Engineer: The binder covers a mostly helical face of cytochrome c from Roseobacteraceae, where glycines and alanines lie among larger nonpolar side chains, with charged residues at the edges.

The target is: MKKIVTVLAAAAILSGGATVAQEYKNQIKARQGTMWVIALNLGTLGGMAKGETEYDAEAATMAAESIQAASNVHFASLFPEGSDGEMNEGSTAKPTIAGDLAGFNEKWAALGAAADKAVAEVGTGTEALGPVMGALGGACKSCHETYRIPQ

The starting 69-residue minibinder is: SNFFNYYDDRARDRFMDLFWDVMDENGFDADFFDTLADRVRASGDPNVFDVFEDFLEQQGMGDYLDELR

Predicted structure:
Amino acid sequence: MKKIVTVLAAAAILSGGATVAQEYKNQIKARQGTMWVIALNLGTLGGMAKGETEYDAEAATMAAESIQAASNVHFASLFPEGSDGEMNEGSTAKPTIAGDLAGFNEKWAALGAAADKAVAEVGTGTEALGPVMGALGGACKSCHETYRIPQ
Amino acid sequence: SNFFNYYDDRARDRFMDLFWDVMDENGFDADFFDTLADRVRASGDPNVFDVFEDFLEQQGMGDYLDELR
Repeated sequence: MKKIVTVLAAAAILSGGATVAQEYKNQIKARQGTMWVIALNLGTLGGMAKGETEYDAEAATMAAESIQAASNVHFASLFPEGSDGEMNEGSTAKPTIAGDLAGFNEKWAALGAAADKAVAEVGTGTEALGPVMGALGGACKSCHETYRIPQ
Repeated sequence: SNFFNYYDDRARDRFMDLFWDVMDENGFDADFFDTLADRVRASGDPNVFDVFEDFLEQQGMGDYLDELR
């Protein structure tokens, strides 16, 4: 009786470990893809802000709208317990996210607020780009300081 | 270029780590792309530099990229 229970528990642990790593690959890809959408559109705005590309009000607004759309993803739902960078190679997420979804959601909402302002303002002229980039970058940094493993 | 099929996931992941490292350290300031370029070169991985080049090309920053070369 005791030996059978011990063997089943050990087998469950080993199976669970392998399943856990494989189980979260899709969530990690989704998180990374969301961050790629933001990075690409920050790059579009940044190129215009630096004068490396010609300012285009429509293109700037579309880039801001894409960041805003990404901010409406229910991002915290992609961080189930055990999906963090300590348990999963290739993730940079701290394990503390799953235990502090309210704090994480506040940081994510701050990105949404910065994106709403960006959508309203980047089409008004190249001079709007600097302040908008500062606000968007600050929201990214603020969340990462608390919830991203430094690389 | 075929950004998602050209490089393995590790080079793309490493580039994004460097991108967000620079963002987190400095914000999105006037030197952002220059700082990022320095970090990509310091990585010593030509595949990561290729991802960075494709990123810049997708942004229309080919002239900036030519100055880095």

Analyst: All structures and binding outcomes here are model predictions, so experiments might show something different. Each mutant is compared with the template, the best binder so far.

Engineer: What does aspartate 24 to arginine do, in the binder's first helix?

Analyst: It underperforms badly in silico, with no reliable pose. Asp24 hydrogen-bonds to the target's His144 and forms a salt bridge with its Arg148, so reversing the charge probably turns attraction into repulsion.

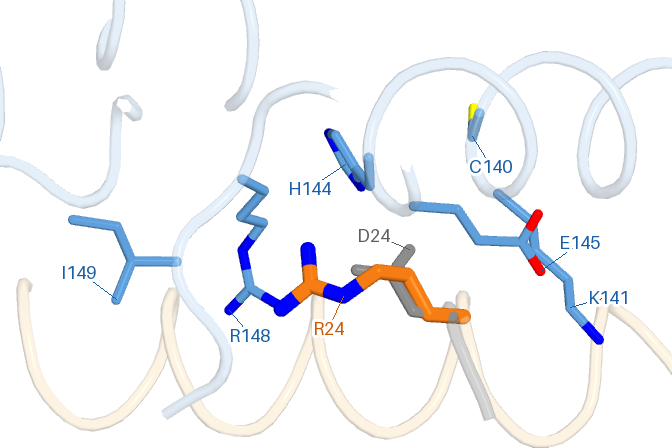
Aspartate 24 to arginine is overlaid on the template's pose near His144 and Arg148, with the old side chain gray, the new orange and target residues blue. These views use one predicted model apiece and draw its polar contacts as dashes; a bond that most other predictions lack is treated as absent in the text.

Engineer: And phenylalanine 19 to leucine, in that helix?

Analyst: This mutant underperforms by a wide margin. Leucine still touches the target's Ala39, but the binder shifts, losing contacts with target Met35, Gly46 and Arg148. The larger ring may help seat the helix.

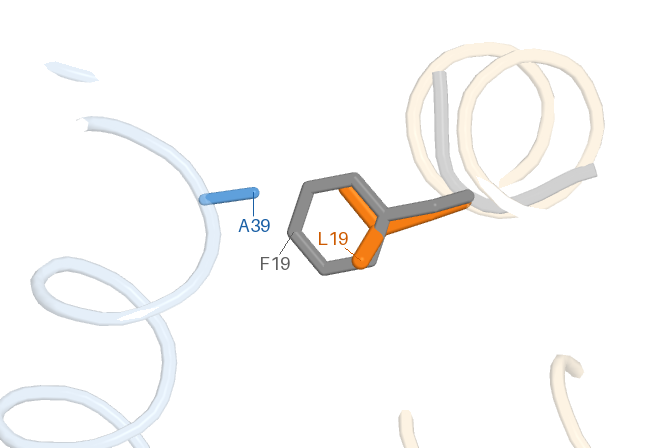
Phenylalanine 19 to leucine is shown beside target Ala39.

Engineer: What about phenylalanine 28 to lysine, in the following loop?

Analyst: It heavily underperforms, and its placement is uncertain. Phe28 lies against the target's Leu42, Gly46 and Met133, a nonpolar patch that likely accommodates a charge poorly.

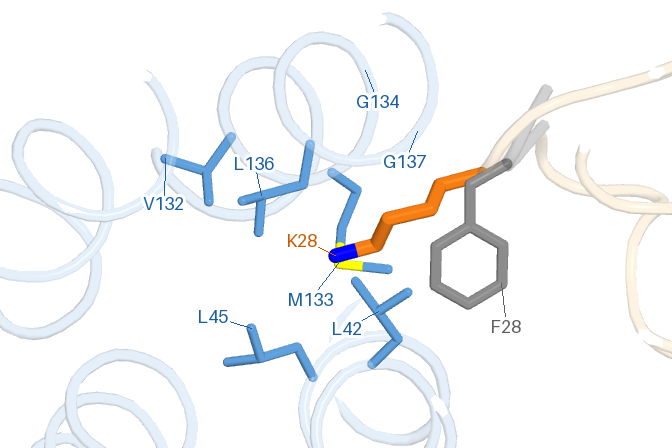
Phenylalanine 28 to lysine is overlaid on the template's pose near target Leu42 and Met133.

Engineer: Tryptophan 20 to tyrosine, with methionine 61 to histidine in a later loop?

Analyst: Together they underperform sharply. Tyr20 hydrogen-bonds to the target backbone at Met35 and Ala39 but gives up tryptophan's packing on Ile38, Leu42 and Cys140. His61 keeps target Glu52 but loses Gly47. Reduced nonpolar coverage could explain it, through either edit.

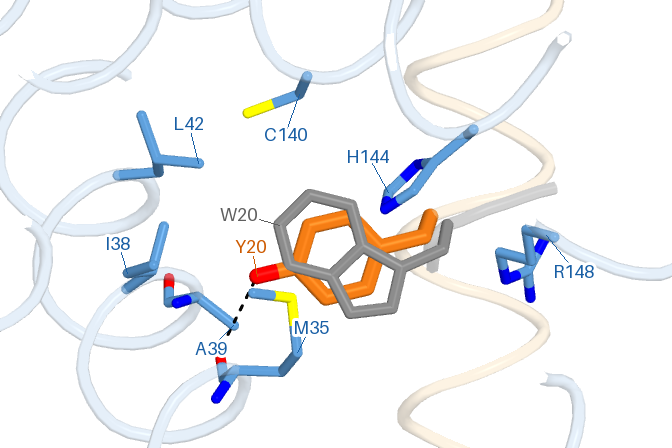
Tryptophan 20 to tyrosine is shown among target Met35, Ala39, Leu42 and His144.

Engineer: Suppose phenylalanine 28 to leucine accompanies phenylalanine 33 to leucine, in the second helix?

Analyst: The mutant greatly underperforms and finds no dependable pose. Both rings meet the target's Gly46, and Phe33 also covers Gly43. Shrinking both may leave too little contact, though their effects cannot be separated.

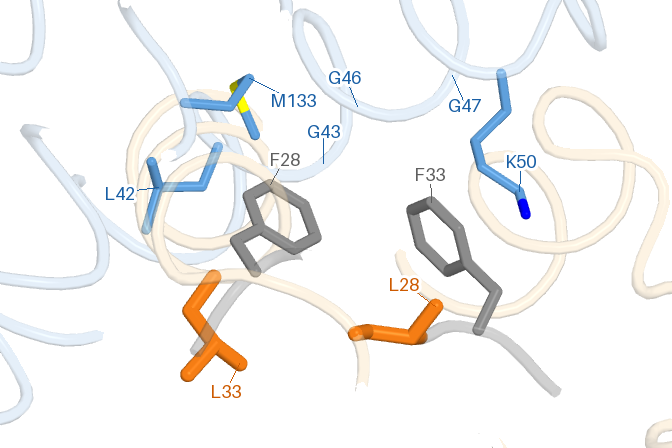
Phenylalanine 28 to leucine and phenylalanine 33 to leucine are overlaid on the template's pose near target Leu42, Gly43 and Gly46.

Engineer: How about methionine 16 to glutamine with tryptophan 20 to tyrosine?

Analyst: That pair underperforms severely in silico, without a trustworthy pose. Met16 packs against the target's Trp36 and Ala39, beside Trp20's broad footprint. Adding polar groups at both positions probably suits this greasy surface poorly.

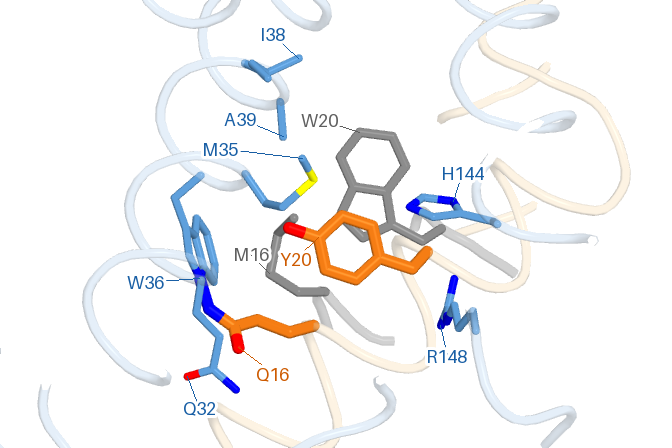
Methionine 16 to glutamine and tryptophan 20 to tyrosine appear near target Met35, Trp36 and Ala39.

Engineer: And phenylalanine 33 to histidine alone?

Analyst: It underperforms markedly, leaving the pose unresolved. The target's Gly43 and Gly46 offer no side chains for hydrogen bonding, so a polar ring may shed water with little in return.

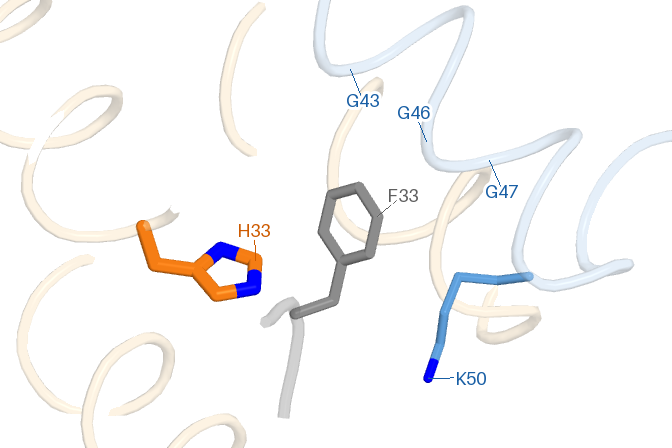
Phenylalanine 33 to histidine is overlaid on the template's pose near target Gly43 and Gly46.

Engineer: What comes of phenylalanine 15 to proline with phenylalanine 19 to lysine?

Analyst: This mutant also underperforms by far, with no credible placement. The original rings contact the target's Trp36 and Ala39, respectively. Proline could disrupt the first helix, while lysine could bury a charge.

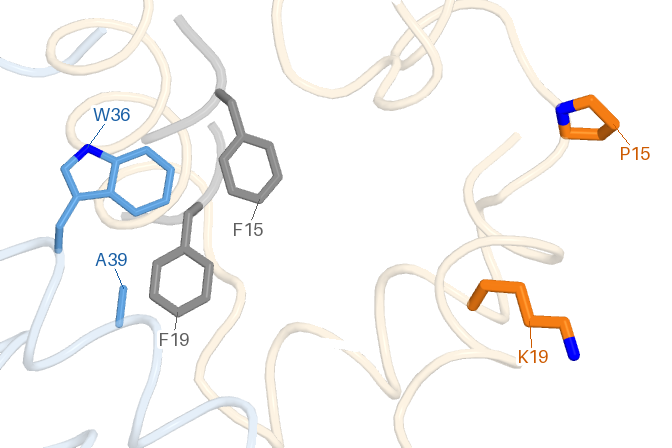
Phenylalanine 15 to proline and phenylalanine 19 to lysine are overlaid on the template's pose beside target Trp36 and Ala39.

Engineer: Aspartate 17 to asparagine, also in the first helix?

Analyst: It outperforms in silico and becomes the template. The backbone hydrogen bond with target Arg148 and packing on Gln151 persist, while the binder's Phe55 loses Gly43. These contacts do not explain the gain.

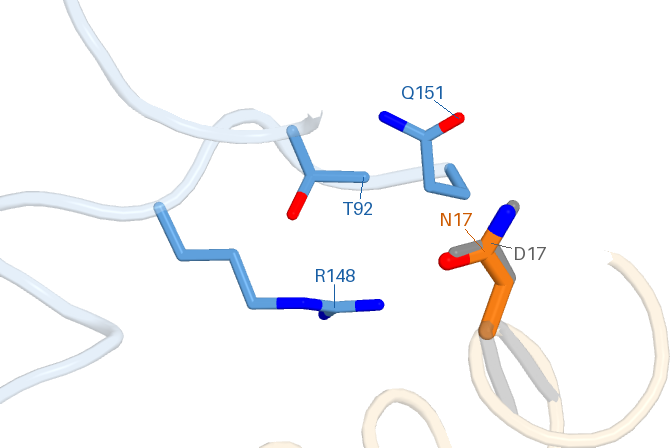
Aspartate 17 to asparagine is shown with target Arg148 and Gln151.

Engineer: What about arginine 12 to histidine, earlier in that helix?

Analyst: It performs about level, so Arg12 stays. Histidine rests on the target's Trp36, which arginine only grazes, but the added contact brings no clear predicted benefit.

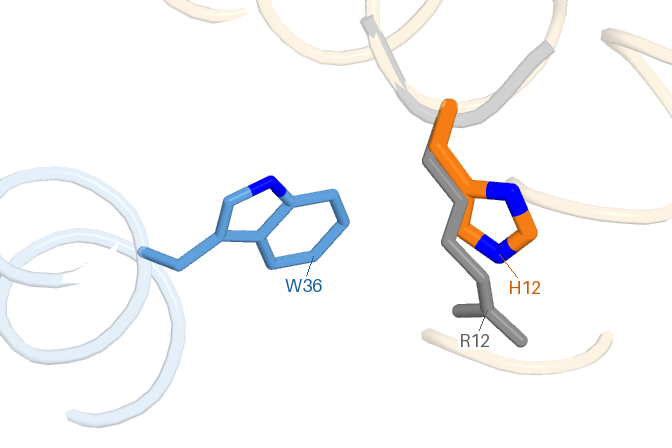
Arginine 12 to histidine is shown beside target Trp36.

Engineer: Glutamine 59 to isoleucine in the third helix, plus glutamate 67 to arginine in the fourth?

Analyst: The combination outperforms the template, and both edits carry forward. Ile59 trades hydrogen bonds with the target's Leu40 and Thr44 for packing on them, keeping Gly43. Arg67 replaces a like-charge encounter with target Glu52 by a salt bridge. Either or both could account for the improvement.

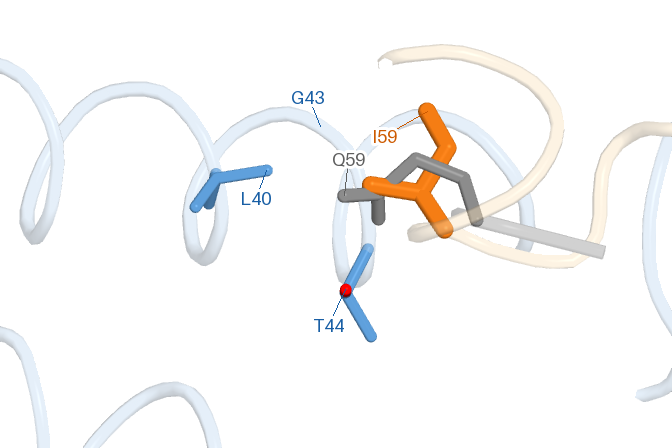
Glutamine 59 to isoleucine is shown against target Leu40, Gly43 and Thr44.

Engineer: And phenylalanine 55 to methionine, in the third helix?

Analyst: The two roughly tie, and Phe55 remains. Methionine keeps the target's Leu40 but loses Trp36 and Ala39, suggesting those contacts are dispensable at this position.

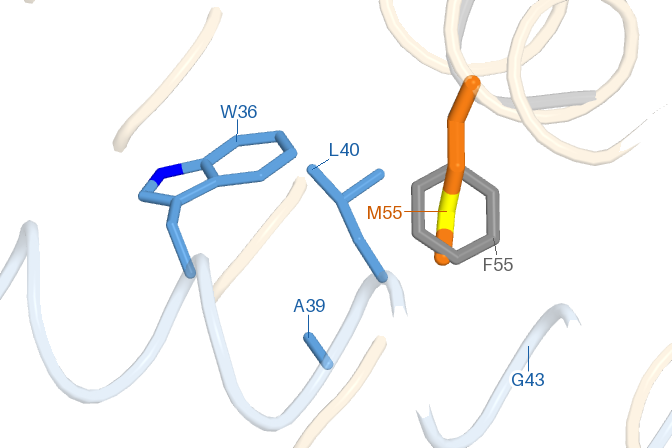
Phenylalanine 55 to methionine appears near target Trp36, Ala39 and Leu40.

Engineer: How does aspartate 24 to alanine fare with phenylalanine 33 to tyrosine?

Analyst: It underperforms drastically, and no pose is convincing. Alanine cannot make aspartate's side-chain bonds to target His144 and Arg148. Tyrosine adds a hydroxyl to a ring now lying against target Gly46, Gly47 and Lys50. Either might be responsible.

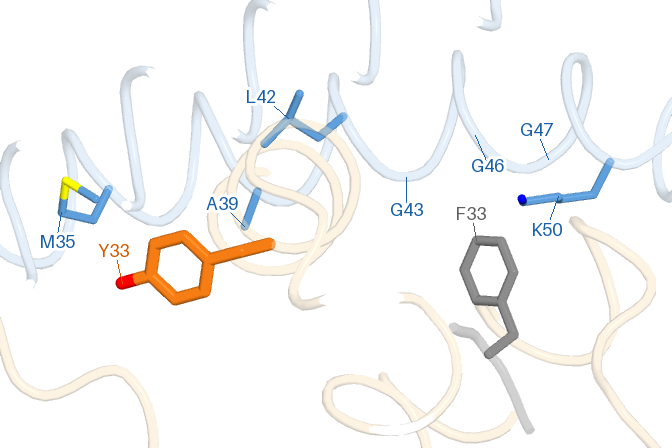
Phenylalanine 33 to tyrosine is overlaid on the template's pose near target Gly46, Gly47 and Lys50.

Engineer: What of isoleucine 59 to valine?

Analyst: Performance is essentially unchanged in silico, so Ile59 stays. Valine loses the target's Thr44 but retains Leu40 and Gly43, which apparently suffices.

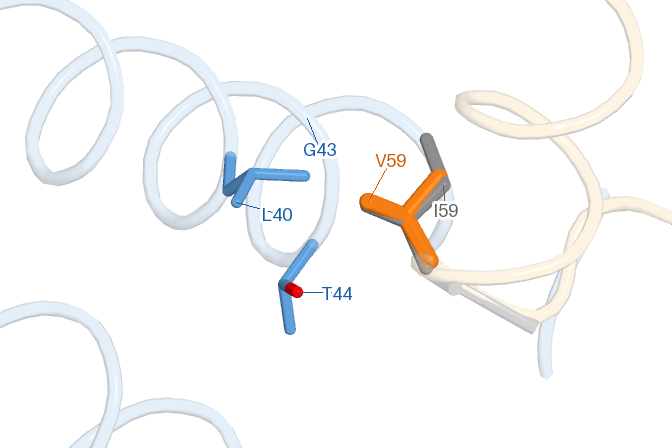
Isoleucine 59 to valine is shown with target Leu40, Gly43 and Thr44.

Engineer: Glutamate 25 to leucine, in the first helix?

Analyst: It underperforms steeply. Both residues merely brush the target's Lys141, and binder Asn17 even gains hydrogen bonds to Arg148 and Gln151. The contacts leave the drop unexplained.

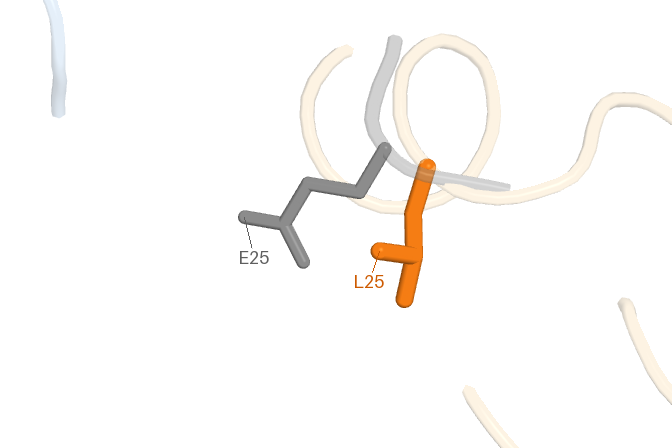
Glutamate 25 to leucine is shown with no target residue close enough to draw.

Engineer: And phenylalanine 15 to methionine with phenylalanine 33 to tyrosine?

Analyst: The mutant underperforms greatly, with no settled pose. It removes a ring from the target's Trp36 and again brings a hydroxyl toward the glycine patch. Tyrosine is a plausible culprit, but neither mutant containing it isolates its effect.

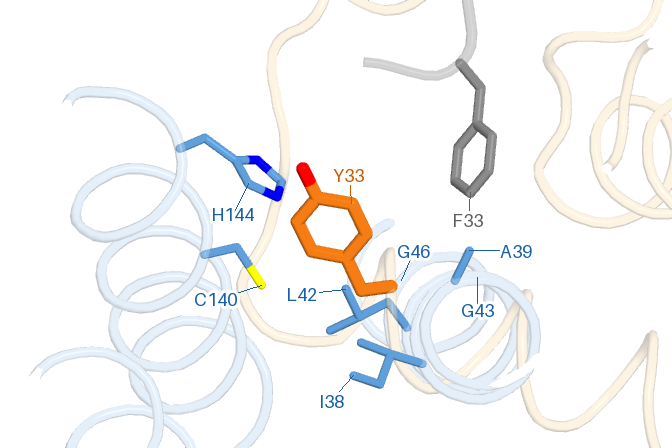
Phenylalanine 33 to tyrosine is overlaid on the template's pose near target Leu42, Gly43 and Gly46.

Engineer: Methionine 23 to leucine, in the first helix, with phenylalanine 33 to isoleucine?

Analyst: This pair outperforms in silico and forms the new template. Leu23 packs against the target's Gly137, which methionine only skims. Ile33 keeps Gly46 but releases Gly47 and Lys50, while binder Phe19 gains target Leu42. The nonpolar fit may be better overall, though neither edit earns the credit alone.

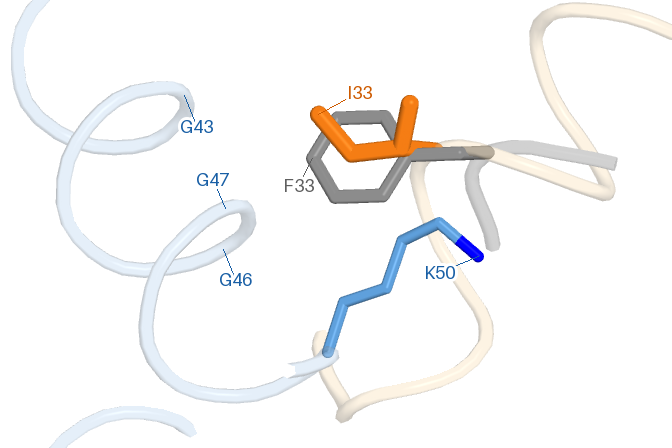
Phenylalanine 33 to isoleucine is shown near target Gly46, Gly47 and Lys50.

Engineer: What about asparagine 17 to aspartate with aspartate 24 to arginine?

Analyst: It underperforms by a large margin and lacks a reliable pose. It undoes the earlier gain at position 17, beside target Gln151, and replaces the salt bridge to Arg148 with a likely repulsion.

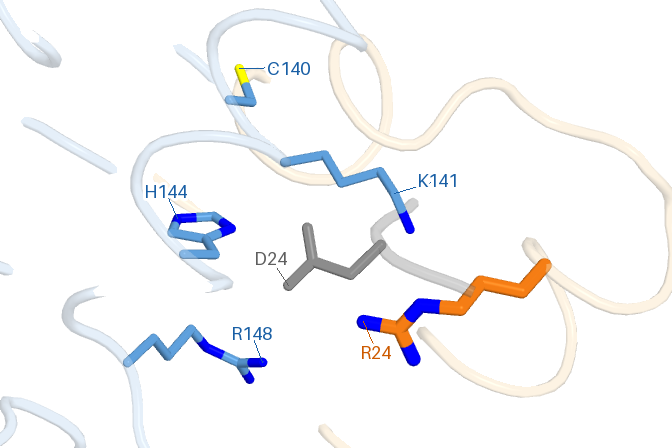
Aspartate 24 to arginine is overlaid on the template's pose near target Lys141, His144 and Arg148.

Engineer: Which design comes out best overall?

Analyst: The one carrying Asn17, Leu23, Ile33, Ile59 and Arg67. It far outperforms the start in silico, with a confidently predicted interface.

Its sequence is: SNFFNYYDDRARDRFMNLFWDVLDENGFDADFIDTLADRVRASGDPNVFDVFEDFLEQIGMGDYLDRLR

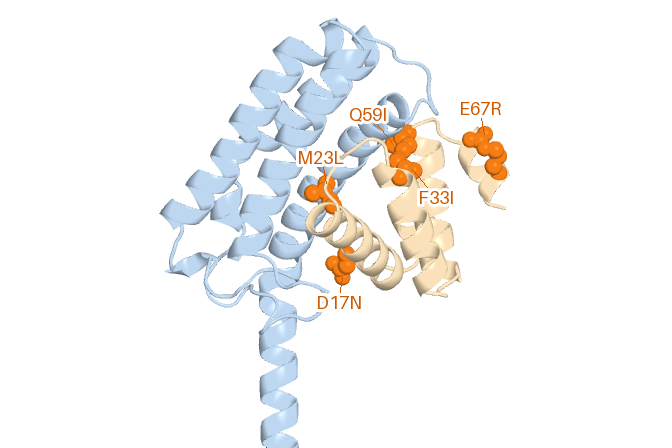
The final complex shows the target in pale blue, the binder in pale orange and the changed side chains as orange spheres.

Engineer: So what does this target want from a binder?

Analyst: The predictions favor a nonpolar center. Binder Trp20 spans target Met35, Ala39, Leu42, Cys140 and His144, flanked by Phe15 and Met16 on Trp36, Phe19 on Ala39 and Leu42, and Phe28 on Leu42, Gly46 and Met133. Leu23 and Ile33 work as a pair against the target's glycines. There is more latitude at binder position 55, which takes phenylalanine or methionine, and 59, which takes isoleucine or valine.

At the edges, they favor Asp24 facing the target's His144 and Arg148, neutral Asn17, and Arg67 opposite target Glu52, although that arginine is assessed only alongside the edit at 59. They disfavor arginine at 24, leucine at 19 or 25, and polar or charged replacements in the nonpolar center, such as Lys28 or His33.